# Mutating a helical minibinder against a PepSY-like domain

The target was a beta-lactamase-inhibitor-like PepSY-like domain-containing protein from unclassified Verrucomicrobiae, possibly just one domain of it.

Target sequence: MKKQFVLDLSANLLGSTFTSVRAEGVSLKQCPEPVRETIHHHCHPGQIDGVNAVRAKDRLLYVVEIDRPGAGERMLHVSGDGSLLRIVDQIGLRDLPRPVKAALHPFLGEGNRFDGADRVISENRTEYHVDFDLIDEVDLHLVIGEGGEILRHREEADF

Starting binder, a 63-residue minibinder: QRRRSRRDLMRMLLRAFRREAAEEVEEEMEEEEGDEEEVEERRRRRLRRLEITFIFALGYLLQ

Co-folded model of the target and the binder:
Amino acid sequence: MKKQFVLDLSANLLGSTFTSVRAEGVSLKQCPEPVRETIHHHCHPGQIDGVNAVRAKDRLLYVVEIDRPGAGERMLHVSGDGSLLRIVDQIGLRDLPRPVKAALHPFLGEGNRFDGADRVISENRTEYHVDFDLIDEVDLHLVIGEGGEILRHREEADF
Amino acid sequence: QRRRSRRDLMRMLLRAFRREAAEEVEEEMEEEEGDEEEVEERRRRRLRRLEITFIFALGYLLQ
């Protein structure tokens, strides 16, 4: 990944305390050994596109982008101590589990356009983030559990 | 007793993030050639994945 982003968060709810979140690109050599081992374990057969160290206070999160030839892009969320927190894989409609596809059925046949999906794997659950471009220029964002339960539903006007 | 919803703070931060992310991704996409629909699809995909990351990062880093 070639882009760095810097995000400053201003939080005034707790008595004028500022909290900043910063992200910067780092090389693999700059990552702690436990983080490097986790990255190597989960990047094959892909190529590491980039690593961003995201920090706030005294905590670190490594966001790893992996380009997988012939497969969707993979992203890893790795803690500063090397624990794998999440895997986010770009997937297509055909890659969705049957219960998830069934939950999407009302949206698939109405001139709406499937706009992409990500499979988000964490320690305790797998969730599917699915986007549609609805016929009335409304963006639909769904978060669906692997059993087909709709966990979040958000519509947004396309302006 | 807490009166201001943590939800309101998260909404504010998410809006600010979406604005900044959209600007950065648009700048990134200006260097790309291709069909207008394909570029827009890549832009939306990039934004979705950044948002997934941002929401997680907030929850993880600011516990």
């Amino acid at each position: 990944m070639k882009k760095q982003f810097v995000l400053d968060l201003s939080a005034n709810l707790l008595g004028s305390t500022f909290t900043s979140v910063r992200a910067e690109g780092v090389s693999l050599k700059q990552c702690p050994e436990p983080v490097r081992e986790t990255i190597h374990h989960h990047c094959h057969p892909g190529q590491i596109d980039g690593v961003n160290a995201v920090r706030a206070k005294d905590r670190l999160l490594y966001v790893v982008e992996i380009d997988r030839p012939g497969a969707g892009e993979r992203m890893l969320h790795v803690s500063g101590d090397g624990s794998l927190l999440r895997i986010v894989d770009q997937i297509g409609l055909r890659d969705l589990p049957r219960p998830v596809k069934a939950a999407l059925h009302p949206f698939l046949g109405e001139g709406n356009r499937f706009d992409g999906a990500d499979r988000v794997i964490s320690e305790n659950r797998t969730e599917y983030h699915v986007d549609f471009d609805l016929i009335d220029e409304v963006d639909l964002h769904l978060v669906i559990g692997e059993g087909g339960e709709i966990l979040r539903h958000r519509e947004e006007a396309d302006f | 007793q807490r009166r201001r919803s943590r939800r309101d703070l998260m909404r504010m931060l998410l809006r600010a993030f979406r604005r900044e992310a959209a600007e950065e991704v648009e700048e990134e996409m200006e260097e790309e050639e291709g069909d207008e629909e394909e570029v827009e699809e890549r832009r939306r995909r990039r934004l979705r994945r950044l948002e997934i990351t941002f929401i997680f990062a907030l929850g993880y880093l600011l516990q």

The site consisted mostly of strands. The binder's first helix lay along the target's Phe5, Leu7, Leu9 and Ala11, while its second crossed hydrophobic residues, His77 and an acidic patch around Asp118 and Asp131.

All structures and binding outcomes here were computed, not measured in a lab. Each round mutated the best binder so far, the incumbent, and was compared with it.

## Round 1: p.Glu24Gln

This first-helix mutation was flagged as a predicted affinity gain. Glutamate had packed against target Lys3 and Phe5. Glutamine kept Phe5 and hydrogen-bonded to the target's Val6 backbone, plausibly because an amide can donate a hydrogen bond where a carboxylate cannot. It became the incumbent.

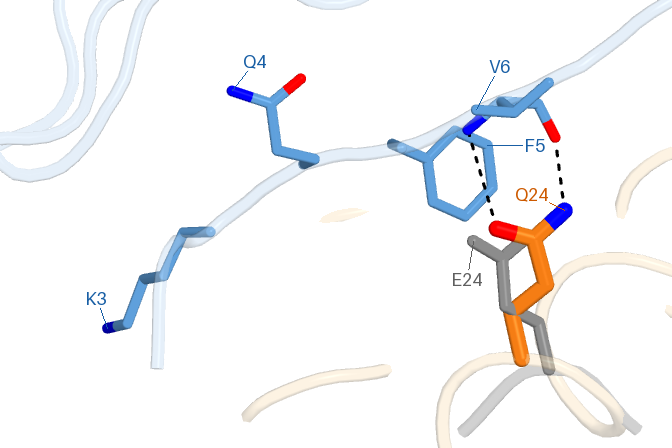
The p.Glu24Gln site with target Lys3, Phe5 and Val6, showing the old side chain in gray, the new in orange and target residues in blue. Only one of the repeated predictions is pictured each time, with dashes for its possible hydrogen bonds; the discussion ignores those that don't recur across predictions.

## Round 2: p.Leu13Ala

What p.Leu13Ala did to predicted binding was weaken it. On the first helix, leucine had nestled among target Leu9, Ser10, Ala11 and Val21. Alanine touched target Leu14 instead, and was probably too small to fill that hydrophobic spot. It was dropped.

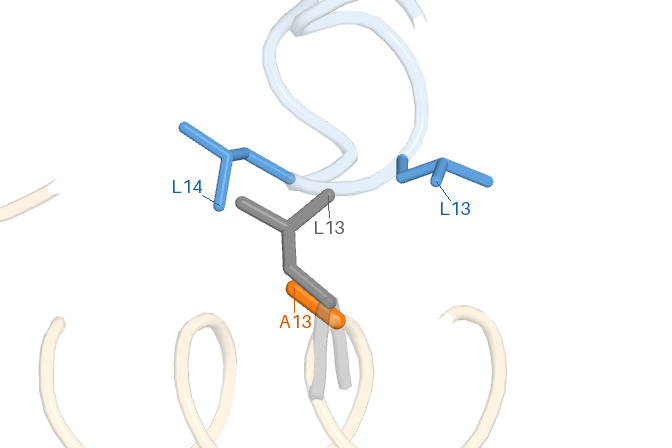
The p.Leu13Ala site with target Leu13 and Leu14, the old binder overlaid on the new pose.

## Round 3: p.Glu20Arg, p.Glu51Arg, p.Phe54Tyr

With these mutations in place, modelled engagement was far worse than the incumbent's. Binder residue 20 largely let go of target Leu7 and Leu9, and residue 51 swapped its salt bridge from target Arg154 to Asp131. Tyrosine lost phenylalanine's packing against target Leu7, Leu9 and Val21. The blame could not be divided, and none was kept.

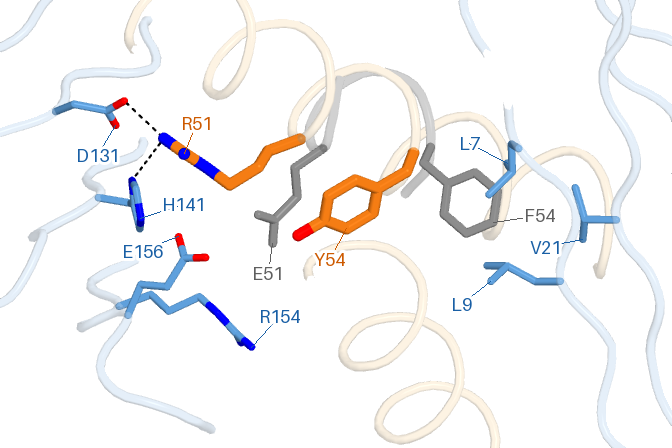
The p.Phe54Tyr and p.Glu51Arg sites with target Leu7, Leu9, Val21, Asp131 and Arg154.

## Round 4: p.Arg45Ser

Introduced into the incumbent, p.Arg45Ser produced a large loss in predicted binding. This second-helix arginine had rested against target Gln90, which serine only grazed, and the pose shifted. Removing a long, positive side chain near the acidic patch may have unsettled the helix's placement. Arginine stayed.

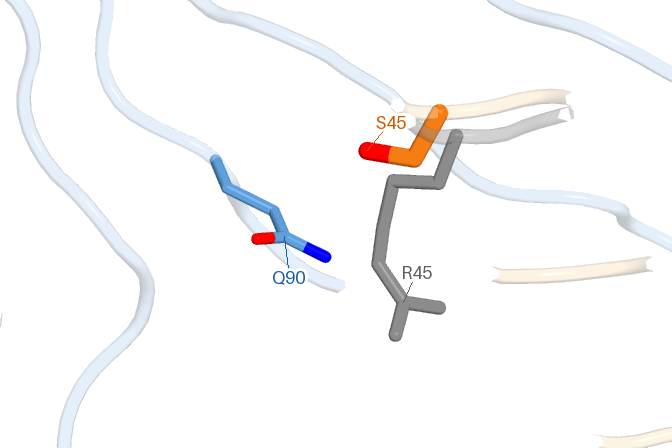
The p.Arg45Ser site with target Gln90.

## Round 5: p.Gln24His, p.Arg48Leu, p.Arg49Lys

For this variant, computed binding deteriorated sharply, and it was discarded. No reliable pose emerged, so the new contacts were unknown. Binder Arg48 had salt-bridged target Asp118 and Asp131, while Arg49 had bound Asp118 and the backbone of Glu73 and Val88. Leucine has no charge and lysine offers fewer hydrogen bonds, but replacing binder Gln24 could also have contributed.

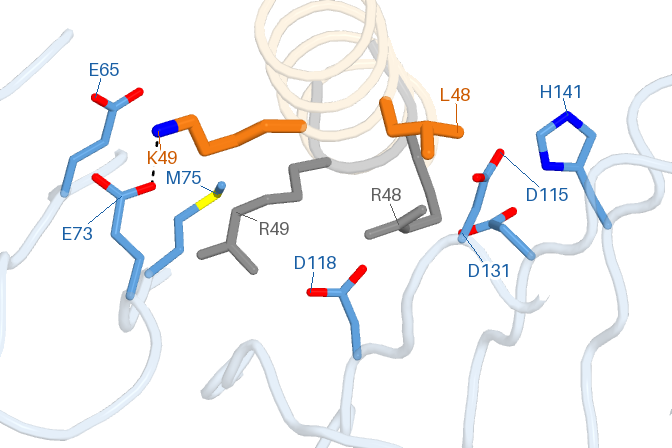
The p.Arg49Lys and p.Arg48Leu sites with target Glu73, Asp118 and Asp131.

## Round 6: p.Leu13Tyr, p.Arg44Asn, p.Arg49Pro

Against the target, this form was predicted to perform far worse than the incumbent. Its placement was too uncertain to read contacts. Tyrosine may have crowded leucine's spot, asparagine could not replace the salt bridge to target Asp115, and proline likely disturbed the second helix while removing another charge. The incumbent stood.

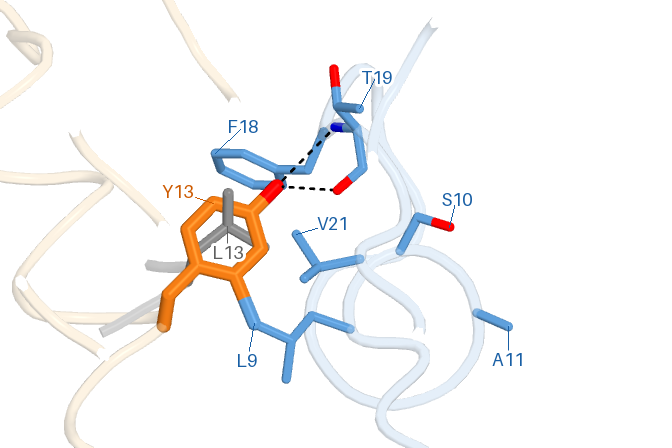
The p.Leu13Tyr site with target Leu9, Ser10, Ala11 and Val21.

## Round 7: p.Leu9Ile, p.Phe17Leu, p.Phe56Ser

The prediction flagged this trio as a large affinity loss. Binder residue 9 lost its hold on target Ala11, Leu13 and Thr19, and residue 17 retained only target Leu7. Ser56 hydrogen-bonded to target Arg86 but gave up the ring's packing on Leu61, His77 and Leu85. Thinner hydrophobic contact on both helices was the likely cost, and the trio was rejected.

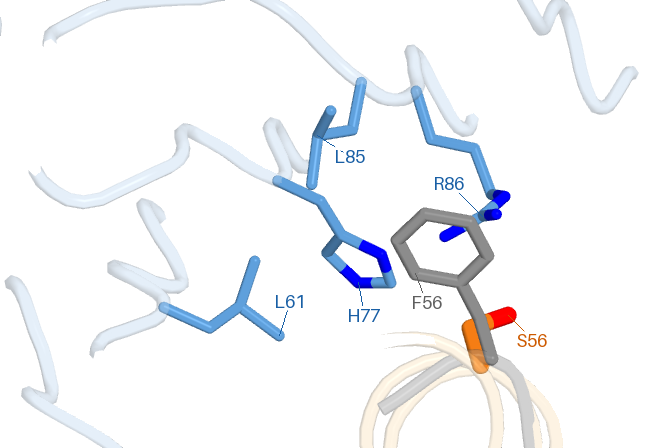
The p.Phe56Ser site with target Leu61, His77, Leu85 and Arg86.

## Round 8: p.Arg11Ala

This mutation left predicted binding about as it was. Neither side chain made lasting contact with the target from this first-helix position, which fitted the neutral result. The incumbent was retained.

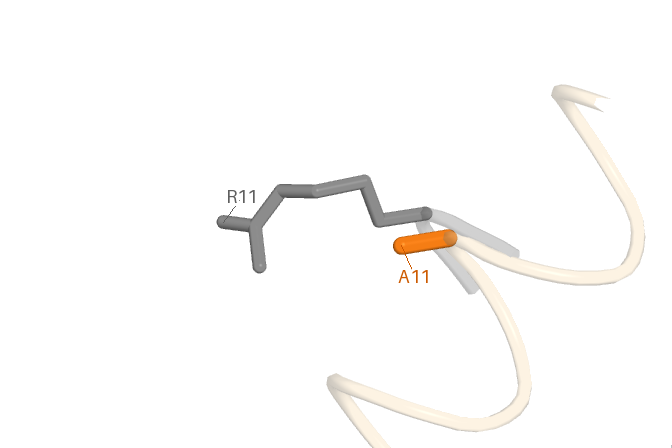
The p.Arg11Ala site, with no target residue near enough to draw.

## Round 9: p.Met12Ile, p.Ala16Gln, p.Phe56Tyr

With these in place, the target was predicted to be engaged better than by the incumbent. Ile12 touched target Ala11, as methionine had. Gln16 traded packing on target Leu9 for a hydrogen bond to the Ser10 backbone.

On the second helix, Tyr56 left target Leu61, His77 and Leu85 to pack against Arg86, Val120 and His129, hydrogen-bonding to Glu127 and His129, partners well suited to a hydroxyl. Binder Arg45 also moved from target Gln90 to salt-bridge Asp118. No single mutation could be credited, and all were carried forward.

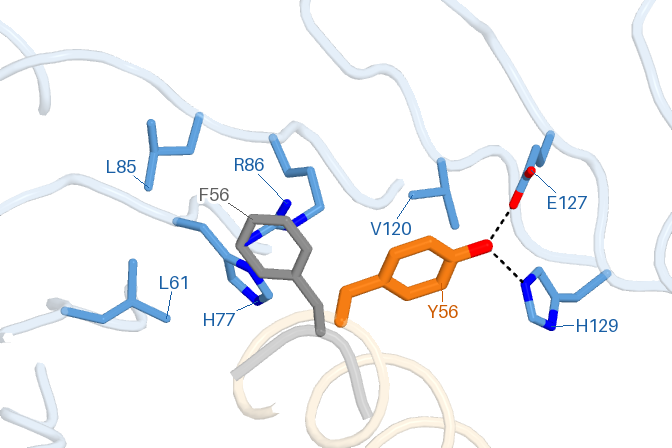
The p.Phe56Tyr site with target Leu61, His77, Arg86, Val120, Glu127 and His129.

## Round 10: p.Arg48Lys, p.Thr53Ile, p.Tyr60Glu

Together, these second-helix mutations produced a loss in modelled binding. Lys48 paired with target Asp115, abandoning Asp131 and His141. Ile53 packed more widely but lacked threonine's hydroxyl for target His77. Glu60 gained a salt bridge to target Arg86 while losing the ring's packing on Arg59 and Leu61. The new contacts apparently did not repay the old, so none was adopted.

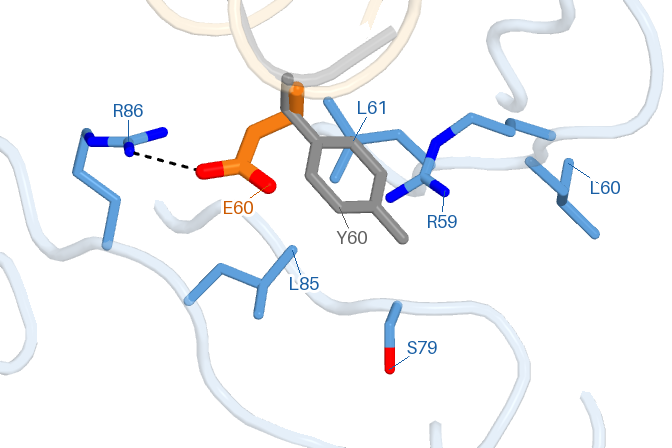
The p.Tyr60Glu site with target Arg59, Leu61, Leu85 and Arg86.

## Round 11: p.Glu28Pro, p.Glu41Asp, p.Arg45Gln

Binding of this variant was predicted to deteriorate greatly. Asp41 found a salt bridge to target Arg113, but Gln45 lost arginine's bridges to target Asp118 and Asp131. Residue 28 had hardly touched the target, though proline could have strained the first helix. Round 4 made binder position 45 a suspect, and the variant was set aside.

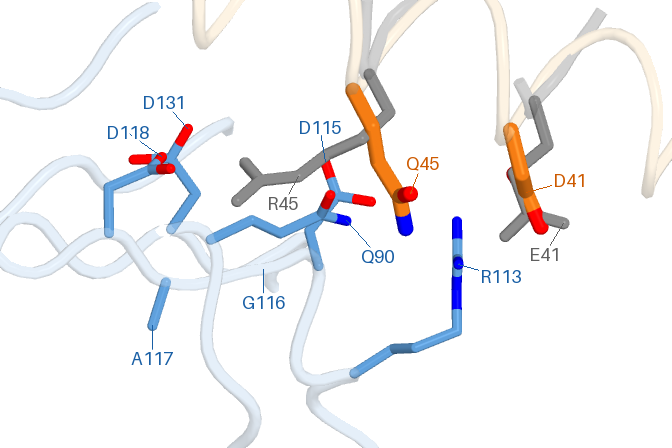
The p.Arg45Gln and p.Glu41Asp sites with target Arg113, Asp118 and Asp131.

## Round 12: p.Ile52Asp

The p.Ile52Asp form performed on a par with the incumbent in the prediction. Isoleucine had packed against target Asp118 and His129, whereas aspartate salt-bridged target Arg86. The exchange seemed to balance out, and isoleucine remained.

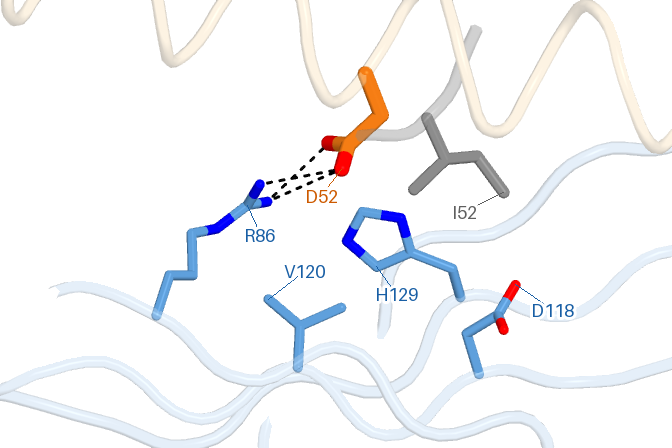
The p.Ile52Asp site with target Arg86, Asp118 and His129.

## Round 13: p.Leu9Tyr, p.Phe54Tyr, p.Tyr60Ser

This set drew a flag for predicted affinity loss. Binder Tyr9 kept target Ala11 and Thr19 and added Leu13, but Tyr54 moved from target Leu9 and Val21 to Val54 and Val63. Ser60 replaced aromatic packing with hydrogen bonds to target Arg59 and Arg86. Either of the last two could have been responsible, and the set was dropped.

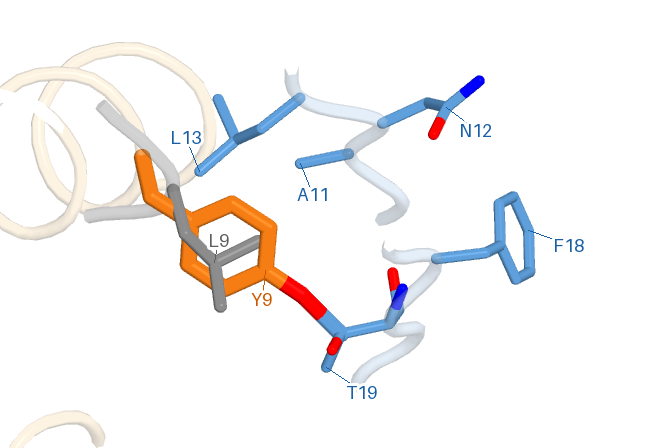
The p.Leu9Tyr site with target Ala11, Leu13 and Thr19.

## Round 14: p.Met10Arg

The computed effect of p.Met10Arg was to weaken binding. Neither residue held a stable target contact, so local chemistry did not explain it. On the other helix, binder Arg45 lost its bridge to target Asp118, for no evident reason. Methionine stayed.

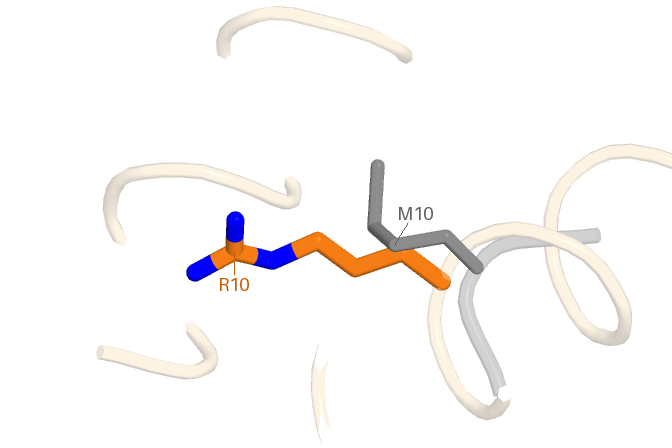
The p.Met10Arg site, with no target residue within drawing range.

## Round 15: p.Gln24Trp

With p.Gln24Trp in place, modelled engagement fell below the incumbent's. Tryptophan still packed against target Phe5 but lost the hydrogen bond to the Val6 backbone. As in round 1, that bond appeared to matter, and glutamine was kept.

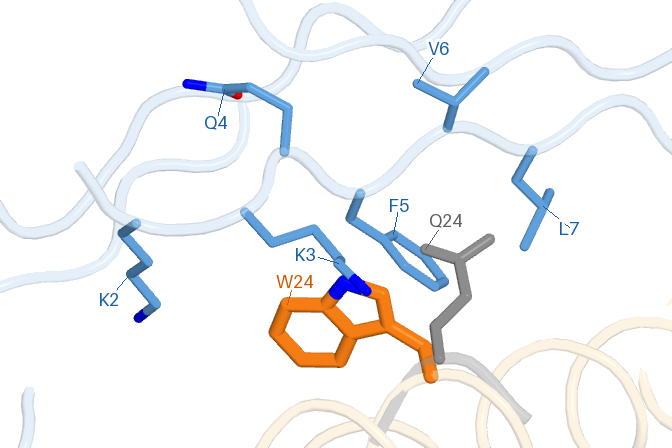
The p.Gln24Trp site with target Lys3, Phe5 and Val6.

## Round 16: p.Arg45Ala

Put into the incumbent, p.Arg45Ala produced a loss in predicted binding. Alanine merely brushed target Gln90, forfeiting salt bridges to Asp118 and Asp131 and a hydrogen bond to the Ala117 backbone. Like serine and glutamine, it lacked the reach and charge this patch seemed to need, and it was rejected.

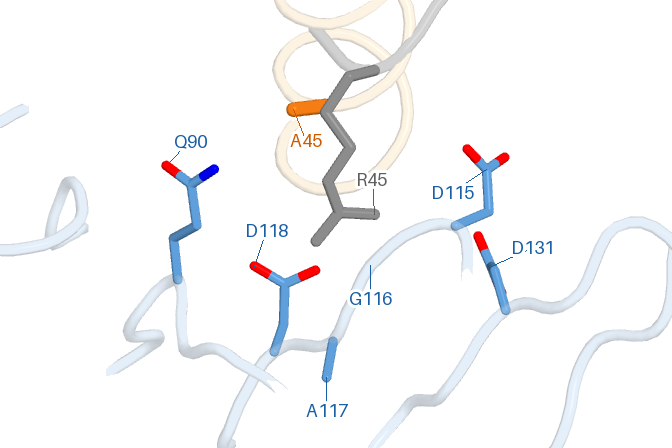
The p.Arg45Ala site with target Gln90, Ala117, Asp118 and Asp131.

## Round 17: p.Leu13Ile, p.Glu41Ala, p.Arg46Val

For this combination, expected binding deteriorated steeply. Ile13 held only target Ala11, hinting that leucine's shape mattered. Ala41 removed a negative charge near target Asp115, but Val46 lost the salt bridge to target Glu65. Their separate effects were unresolved, and none went forward.

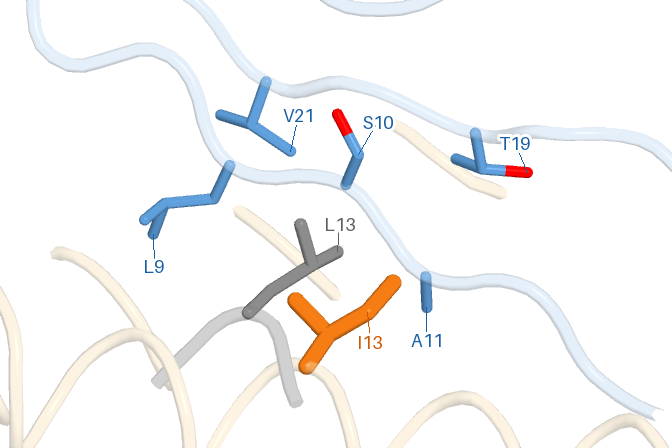
The p.Leu13Ile site with target Leu9, Ser10, Ala11 and Val21.

## Round 18: p.Leu13Gln

Against the target, p.Leu13Gln was predicted to perform far worse than the incumbent. Glutamine scarcely reached target Ala11 and lost leucine's other partners, while binder Gln16 lost its backbone hydrogen bond. A polar amide probably suited this hydrophobic spot poorly, so leucine stayed.

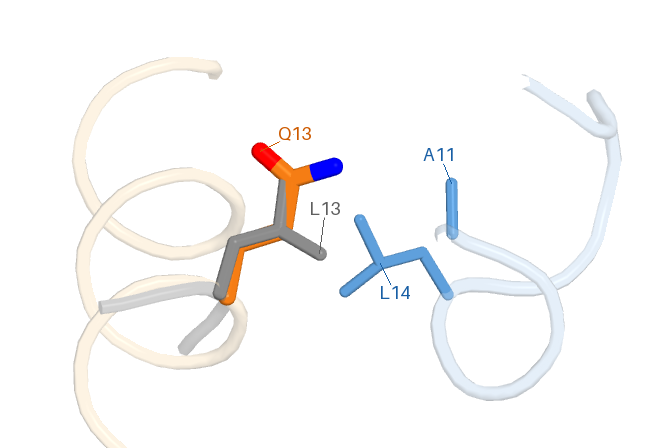
The p.Leu13Gln site with target Ala11 and Leu14, the old binder overlaid on the new pose.

## Round 19: p.Thr53Ser

This mutation was flagged as a predicted affinity gain. Serine kept threonine's hydrogen bond to target His77 and gave up packing on Met75. The hydroxyl seemed sufficient, although the contacts did not explain why losing a methyl helped. It became the incumbent.

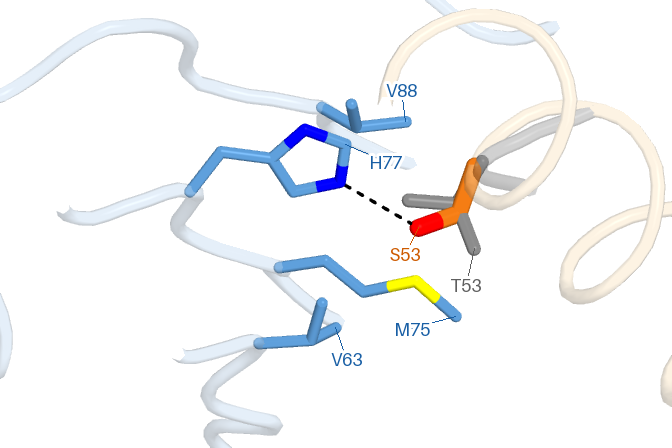
The p.Thr53Ser site with target Val63, Met75, His77 and Val88.

## The resulting binder

The best design carried p.Met12Ile, p.Ala16Gln, p.Glu24Gln, p.Thr53Ser and p.Phe56Tyr. It was predicted to bind far better than the starting binder, with a confidently modelled interface.

Final sequence: QRRRSRRDLMRILLRQFRREAAEQVEEEMEEEEGDEEEVEERRRRRLRRLEISFIYALGYLLQ

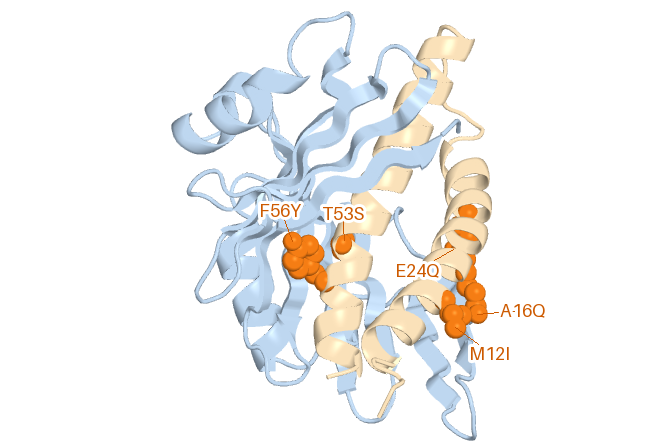
The final complex, with the target pale blue, the binder pale orange and side chains that differ from the start as orange spheres.

## What this target wanted

On the first helix, the predictions favored leucine at binder position 13, against target Leu9, Ala11 and Val21, and glutamine at 24, bonding to the target's Val6 backbone. On the second, they favored arginine at 45, facing target Asp118 and Asp131, and a small hydroxyl side chain at 53 for target His77.

Evidence from combined mutations was less certain. It favored binder Gln16 and Tyr56 for hydrogen bonding, arginines at 46, 48 and 49 for the target's acidic residues, and Phe17, Phe54 and Tyr60 for packing. Binder positions 11 and 52 tolerated the substitutions tried.

The predictions argued against shrinking binder Leu13 or making it polar, stripping charge from the second helix's arginines, placing tryptophan at 24 or arginine at 10 and, more tentatively, putting proline in either helix.